Scientist: The target is pyridoxamine 5'-phosphate oxidase from Prauserella marina.

Target sequence: MEQVDDRTALRLLSSVAYGRLAYSRHALPTIRPVNHLLDNGNILVYSRIDDGLDGAAGQIVAYEADSIGTAGELDWNVVVTGKAQLVGDDLAAAWFTKLLGIGAGPEPGTVLRISAELVAGYALPGEPG

Starting binder: MKNDKLKLKVLILILKNGNPAEIVTKKVKSEKEGEKIAEEIHKEYKAEGWSSEYQLYNLDNTPYSDIIPLN

Backbone model:
Amino acid sequence: MEQVDDRTALRLLSSVAYGRLAYSRHALPTIRPVNHLLDNGNILVYSRIDDGLDGAAGQIVAYEADSIGTAGELDWNVVVTGKAQLVGDDLAAAWFTKLLGIGAGPEPGTVLRISAELVAGYALPGEPG
Amino acid sequence: MKNDKLKLKVLILILKNGNPAEIVTKKVKSEKEGEKIAEEIHKEYKAEGWSSEYQLYNLDNTPYSDIIPLN
């Protein structure tokens, strides 16, 4: 695999609907699969579990997405590192939750925005995704 | 401020194979500026085989326009 630029990496990440959020919870490394959507080059993530992502707020986190779930093979992977923040009253977050069909329910999920401060993407030559 | 009632937001949704992938939002001064930005972004993504749509919003996040597909 060859390293790709940040634009290509984020494009690959946006081509799938979910990834894996890595953060610290009670001083232990934790990994959670979550749905995502790009928002102006940053990453919105959502967990359906009510206590899942609150602990990640304020941390520098890692977020990974790859081709395995759609292609069955590791044709590309992307890791984004950046600060995670809780999202409040925000047009993109409202659109994201509506898209997932969760905005009207009694169960609030947690939406975080991960700032794409460091992007590391790798792909097979000649095929950005 | 003098022109704040003219300010809108454009939200562009980009889709791959019909699946939402990315949102781009920008403040704009008119419907025409919003349409222009949406078309410029769409042209870039269309070349890669992706589709787009946009909607204009008031600054308070209420819809200003209908959803407008770009082909």
């Amino acid at each position: 695999m060859e390293q790709v630029d940040d634009r290509t990496a984020l494009r690959l990440l946006s081509s799938v609907a979910y990834g894996r959020l890595a953060y610290s919870r009670h001083a232990l490394p934790t990994i959670r699969p979550v749905n995502h959507l790009l928002d102006n080059g940053n990453i919105l993530v959502y967990s359906r579990i009510d206590d899942g992502l609150d602990g990640a707020a304020g941390q520098i986190v890692a977020y990974e997405a790859d081709s395995i779930g759609t292609a069955g093979e590791l044709d590309w992977n992307v890791v984004v590192t950046g600060k995670a923040q809780l999202v409040g009253d925000d047009l993109a977050a409202a659109w994201f939750t509506k898209l997932l069909g969760i905005g009207a329910g009694p169960e609030p999920g947690t939406v975080l925005r991960i700032s794409a401060e460091l992007v590391a993407g790798y792909a097979l030559p000649g095929e950005p995704g | 401020m003098k022109n704040d009632k003219l300010k809108l937001k454009v939200l562009i949704l980009i889709l791959k194979n019909g699946n939402p992938a990315e949102i781009v939002t920008k403040k704009v001064k008119s419907e025409k500026e919003g349409e222009k930005i949406a078309e410029e972004i769409h042209k870039e993504y269309k070349a890669e085989g992706w589709s787009s749509e946009y909607q204009l919003y008031n600054l308070d996040n209420t819809p200003y326009s209908d959803i407008i597909p770009l082909n």

All structures and binding effects here are computational predictions rather than laboratory measurements.

The binder's L11, on its first strand, rests against target L91 and W95, while its helix residue E48 forms salt bridges with target R7 and R11. Does L11M+E48Q hurt binding?

Colleague: No, predicted binding is essentially unchanged, so the starting design stays. M11 keeps only W95, and Q48 just grazes R11. New contacts from binder L13 and I67 may offset the losses.

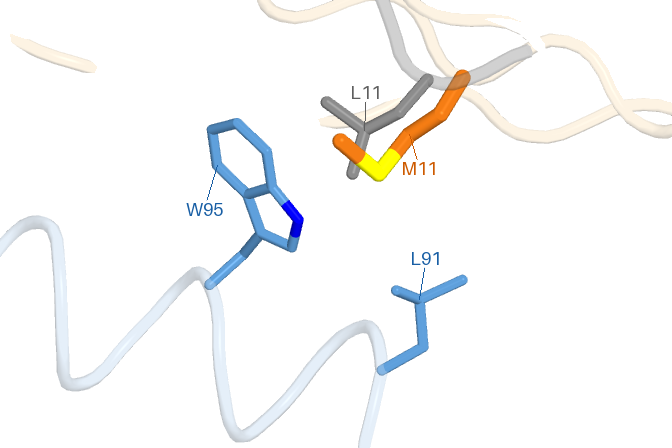
L11M beside target L91 and W95, with the old side chain gray, the new one orange and target residues blue. These views use one predicted model apiece and draw its polar contacts as dashes; the description keeps to bonds found in a majority of the models.

Scientist: On the binder's second strand, T25 hydrogen-bonds to target N40 through both backbone and side chain. Say whether T25Y raises binding.

Colleague: It doesn't; it lowers predicted binding. Only the backbone bond survives, perhaps because tyrosine's hydroxyl sits too far out to replace threonine's.

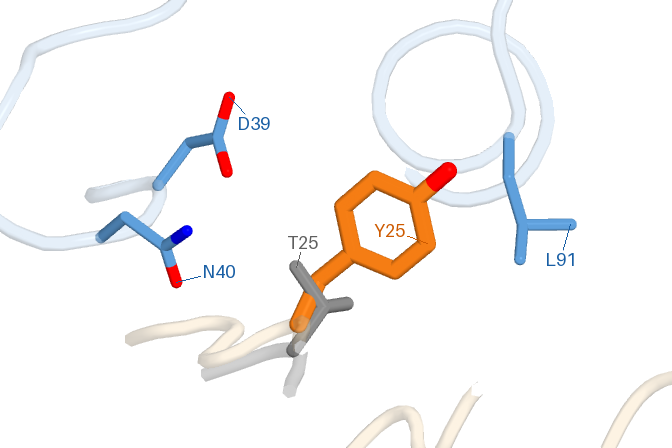
T25Y with target D39, N40 and L91.

Scientist: Binder helix residue E35 has no stable contact with the target, and E48 pairs with those two arginines. Would E35K+E48Y hurt how the binder sticks?

Colleague: No, it should help, and this mutant becomes the best design so far. Y48 lies against target R11 and hydrogen-bonds to it, while K35 makes no lasting contact. An aromatic ring can suit arginine's flat end, though neither mutation is isolated.

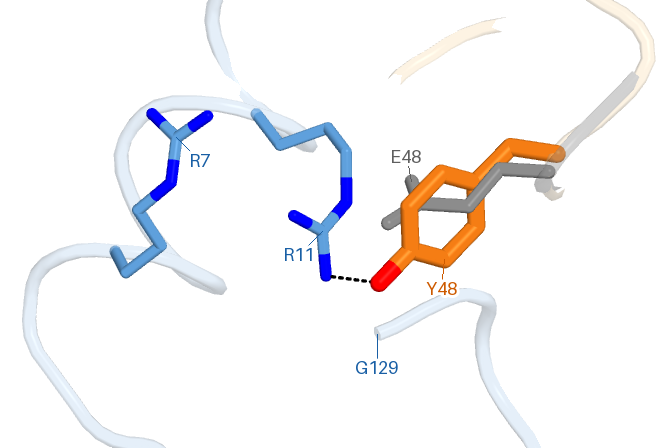
E48Y with target R7, R11 and G129.

Scientist: The binder's second-strand A21 touches target S14 and pairs its backbone with L38. Does A21S hurt binding?

Colleague: Yes, it is predicted to hurt. Serine keeps both interactions, so the contacts don't explain the drop.

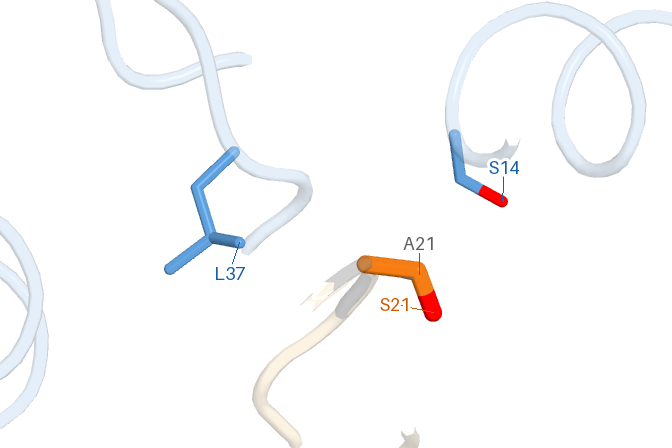
A21S with target S14 and L37.

Scientist: On that strand, I23 nestles against target L37 and W95, with backbone bonds to L38 and N40. Binder loop residue N61 touches target L91. Say whether I23H+N61M raises binding.

Colleague: It doesn't; predicted binding falls sharply. H23 keeps the backbone bonds and W95, reaches F96 and hydrogen-bonds to D39, but leaves L37. M61 still touches L91, whereas binder L11 and Y57 lose it. A polar ring may fit this greasy patch poorly, though either mutation could be responsible.

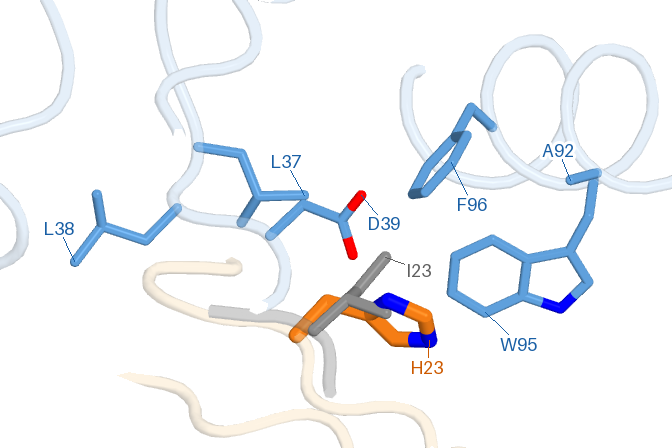
I23H with target L37, L38, D39, A92, W95 and F96.

Scientist: I67, in a binder loop, only brushes target W95. Would I67M weaken the binder's hold?

Colleague: No, it is expected to help, making this the best design so far. M67 settles against W95, and binder I23 gains contact with target A92. The longer, flexible side chain probably reaches the ring more easily.

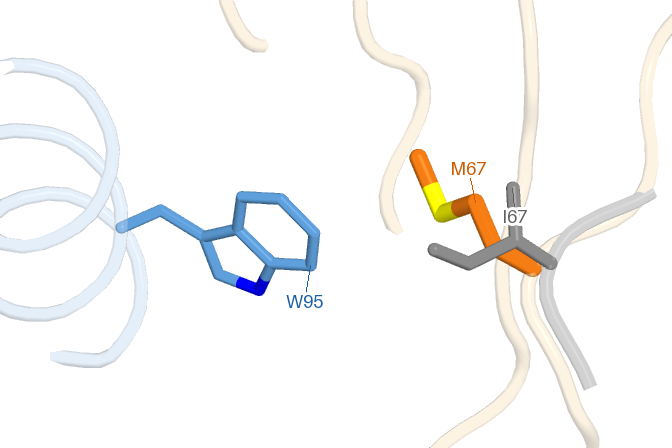
I67M with target W95.

Scientist: Binder L11 covers target L91 and W95, and nearby L13 lightly touches W95 and L99. Does L11D+L13I hurt binding?

Colleague: Yes, badly, in the prediction. Neither new residue holds a steady contact, and binder Y57 loses L91. A short, charged aspartate probably cannot cover that hydrophobic surface, although L13I may contribute.

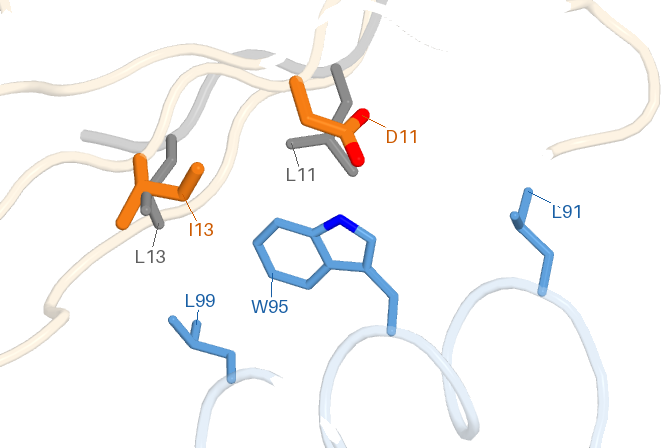
L11D+L13I with target L91, W95 and L99.

Scientist: Binder I23 now sits against target L37, A92 and W95. Say whether I23T raises binding.

Colleague: It doesn't; computed binding drops. T23 keeps the backbone pairing and adds a hydrogen bond to target D39, but loses all three nonpolar contacts. The new bond apparently cannot make up for them.

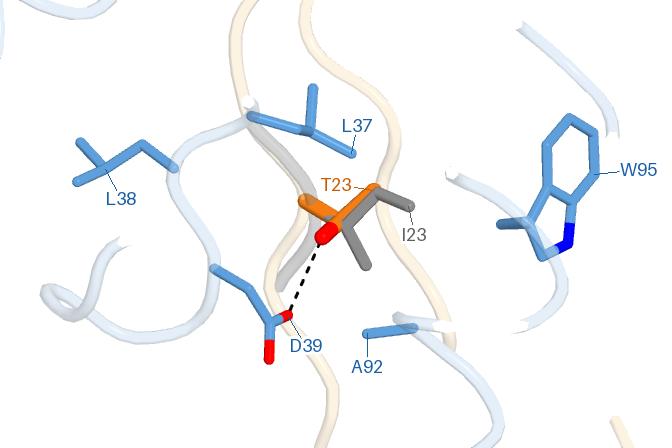
I23T with target L37, L38, D39, A92 and W95.

Scientist: Binder Y48 leans on and hydrogen-bonds to target R11. On the third strand, Y57 touches target L91 and hydrogen-bonds to W95. Would Y48R+Y57D hurt?

Colleague: Yes, it's predicted to hurt a great deal. R48 still touches R11 and bonds to the backbone of target G129, but it brings two positive charges together. D57 loses both of tyrosine's partners. Repulsion and lost packing could each matter.

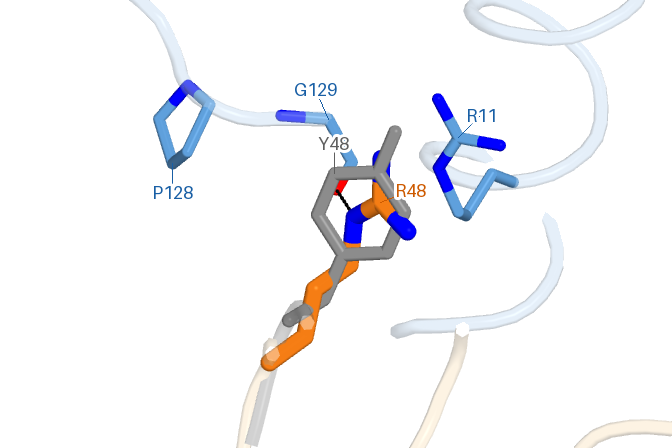
Y48R with target R11, P128 and G129.

Scientist: Binder L11 and Y57 both engage target L91 and W95. Does L11E+Y57L hurt binding?

Colleague: Yes, the predicted loss is large. E11 hydrogen-bonds to W95 and forms a salt bridge with target K98, but L57 has no stable contact, and binder M67 slips off W95. The polar gains seem a poor trade for covering this target helix.

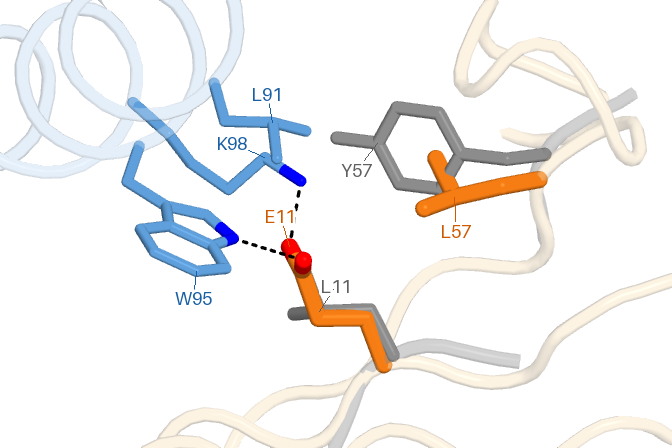
L11E+Y57L with target L91, W95 and K98.

Scientist: The binder's second-strand V24 grazes target N40, and Y48 lies against R11. Say whether V24L+Y48E raises binding.

Colleague: It doesn't; it lowers modelled binding. L24 still only grazes N40, while E48 and binder E44 both form salt bridges with R11. This suggests tyrosine's packing is worth more than charge pairing, though V24L clouds the comparison.

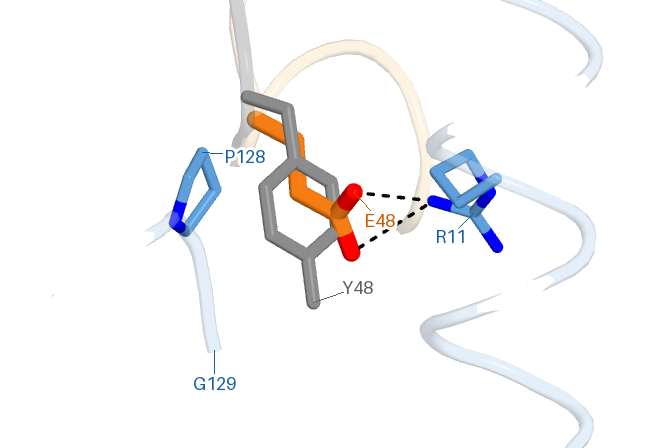
Y48E with target R11, P128 and G129.

Scientist: Also on the second strand, E22 touches target L38 and hydrogen-bonds to the backbone of G41, while K26 has no regular partner. Would E22M+K26Y hurt how the binder sticks?

Colleague: No, it should help, and this is now the best design so far. M22 keeps L38 without the G41 bond, and Y26 brushes N40. Methionine may be a better neighbor for leucine than a charged residue is, but the credit could belong to either mutation.

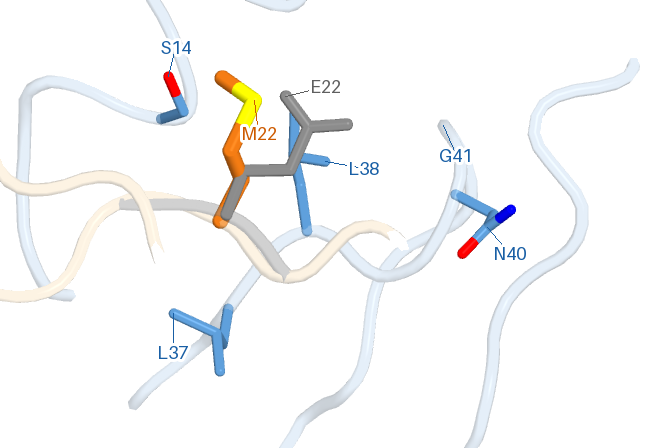
E22M with target S14, L37, L38, N40 and G41.

Scientist: Binder A21 sits against target S14, with its backbone paired to L38. Does A21W hurt binding?

Colleague: Yes, predicted binding suffers severely. No reliable bound arrangement emerges, so there are no new contacts to interpret. Since even serine does worse, the site probably favors something small and nonpolar.

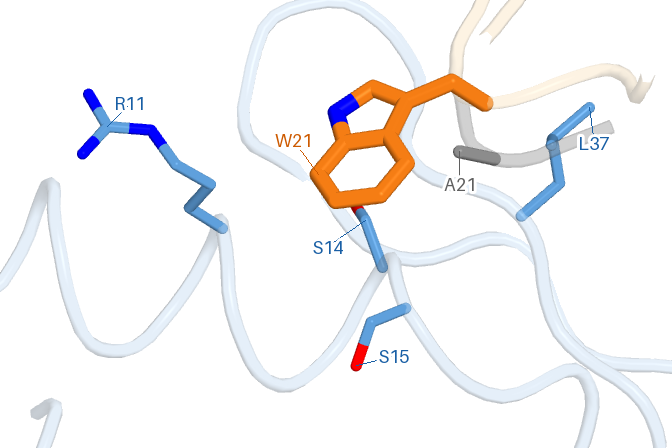
A21W with target R11, S14, S15 and L37.

Scientist: Binder M22 touches target L38, and I23 meets L37, A92 and W95. Say whether M22E+I23K raises binding.

Colleague: It doesn't; predicted binding is much lower. E22 still touches L38. K23 keeps the backbone bonds, reaches F96 and forms a salt bridge with D39, but abandons isoleucine's three packing partners. As with histidine and threonine, engaging D39 seems not to compensate, although M22E may share the blame.

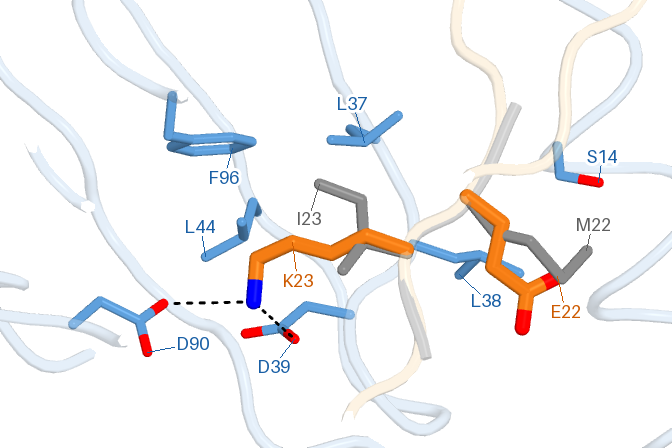
M22E+I23K with target S14, L37, L38, D39, L44, D90 and F96.

Scientist: Binder L11 spans target L91 and W95. Would L11K alone hurt?

Colleague: Yes, it's predicted to hurt severely. K11 keeps W95 but loses L91, and binder I23 loses A92. The methionine mutant also lost L91 without an overall cost, so a charge on this hydrophobic patch is the likelier problem.

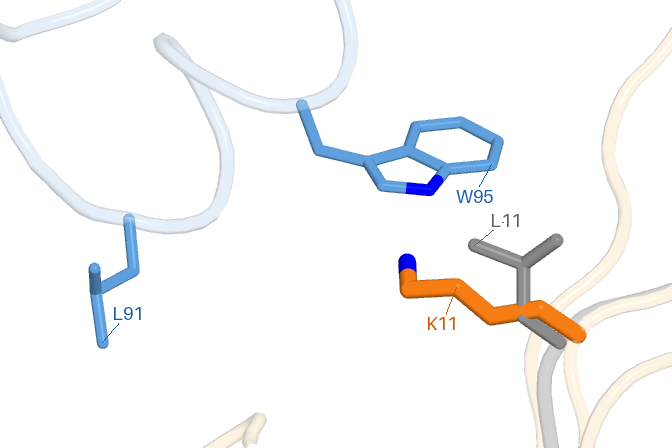
L11K with target L91 and W95.

Scientist: Near that same leucine, the binder's third-strand Q55 just skims target W95. Does L11H+Q55E hurt binding?

Colleague: Yes, computed binding is weaker. H11 retains L91 and W95, and E55 still skims W95, so the contacts offer little explanation. Added polarity at either position may be the cost.

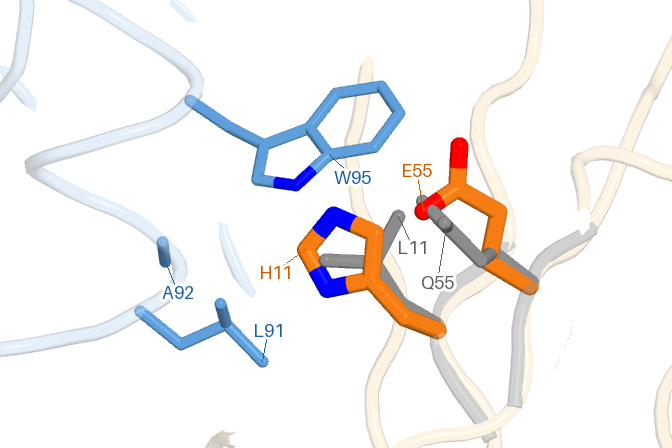
L11H+Q55E with target L91, A92 and W95.

Scientist: Which design comes out best overall?

Colleague: The one carrying E22M+K26Y+E35K+E48Y+I67M. It is predicted to bind far better than the start, with a confidently modelled interface.

Final binder: MKNDKLKLKVLILILKNGNPAMIVTYKVKSEKEGKKIAEEIHKEYKAYGWSSEYQLYNLDNTPYSDMIPLN

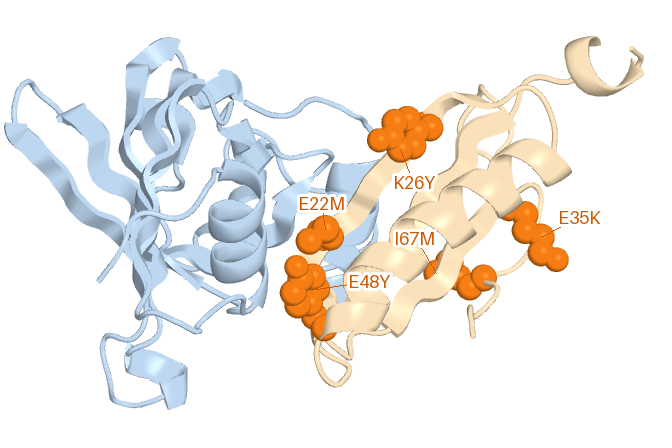
The final complex, with the target pale blue, the binder pale orange and side chains that differ from the start as orange spheres.

Scientist: What does this target want from a binder?

Colleague: The predictions favor a binder strand whose backbone pairs with target L38 and N40 through positions 21, 23 and 25. That strand does best with a small alanine at 21, isoleucine at 23 against target L37, A92 and W95, and threonine rather than tyrosine at 25.

They also favor hydrophobic cover for target L91 and W95, supplied by binder L11, Y57 and M67. Around target R11, they favor the aromatic binder residues Y45, Y48 and W50, with E44 pairing with target R7. The support for Y48, Y57 and M22 comes only from paired mutations, so it is less certain.

The changes to avoid, by these predictions, are charge at binder position 11, polar residues at 23, bulk or a hydroxyl at 21, and probably a positive charge facing target R11. Extra hydrogen bonds and salt bridges repeatedly fail to make up for lost nonpolar packing.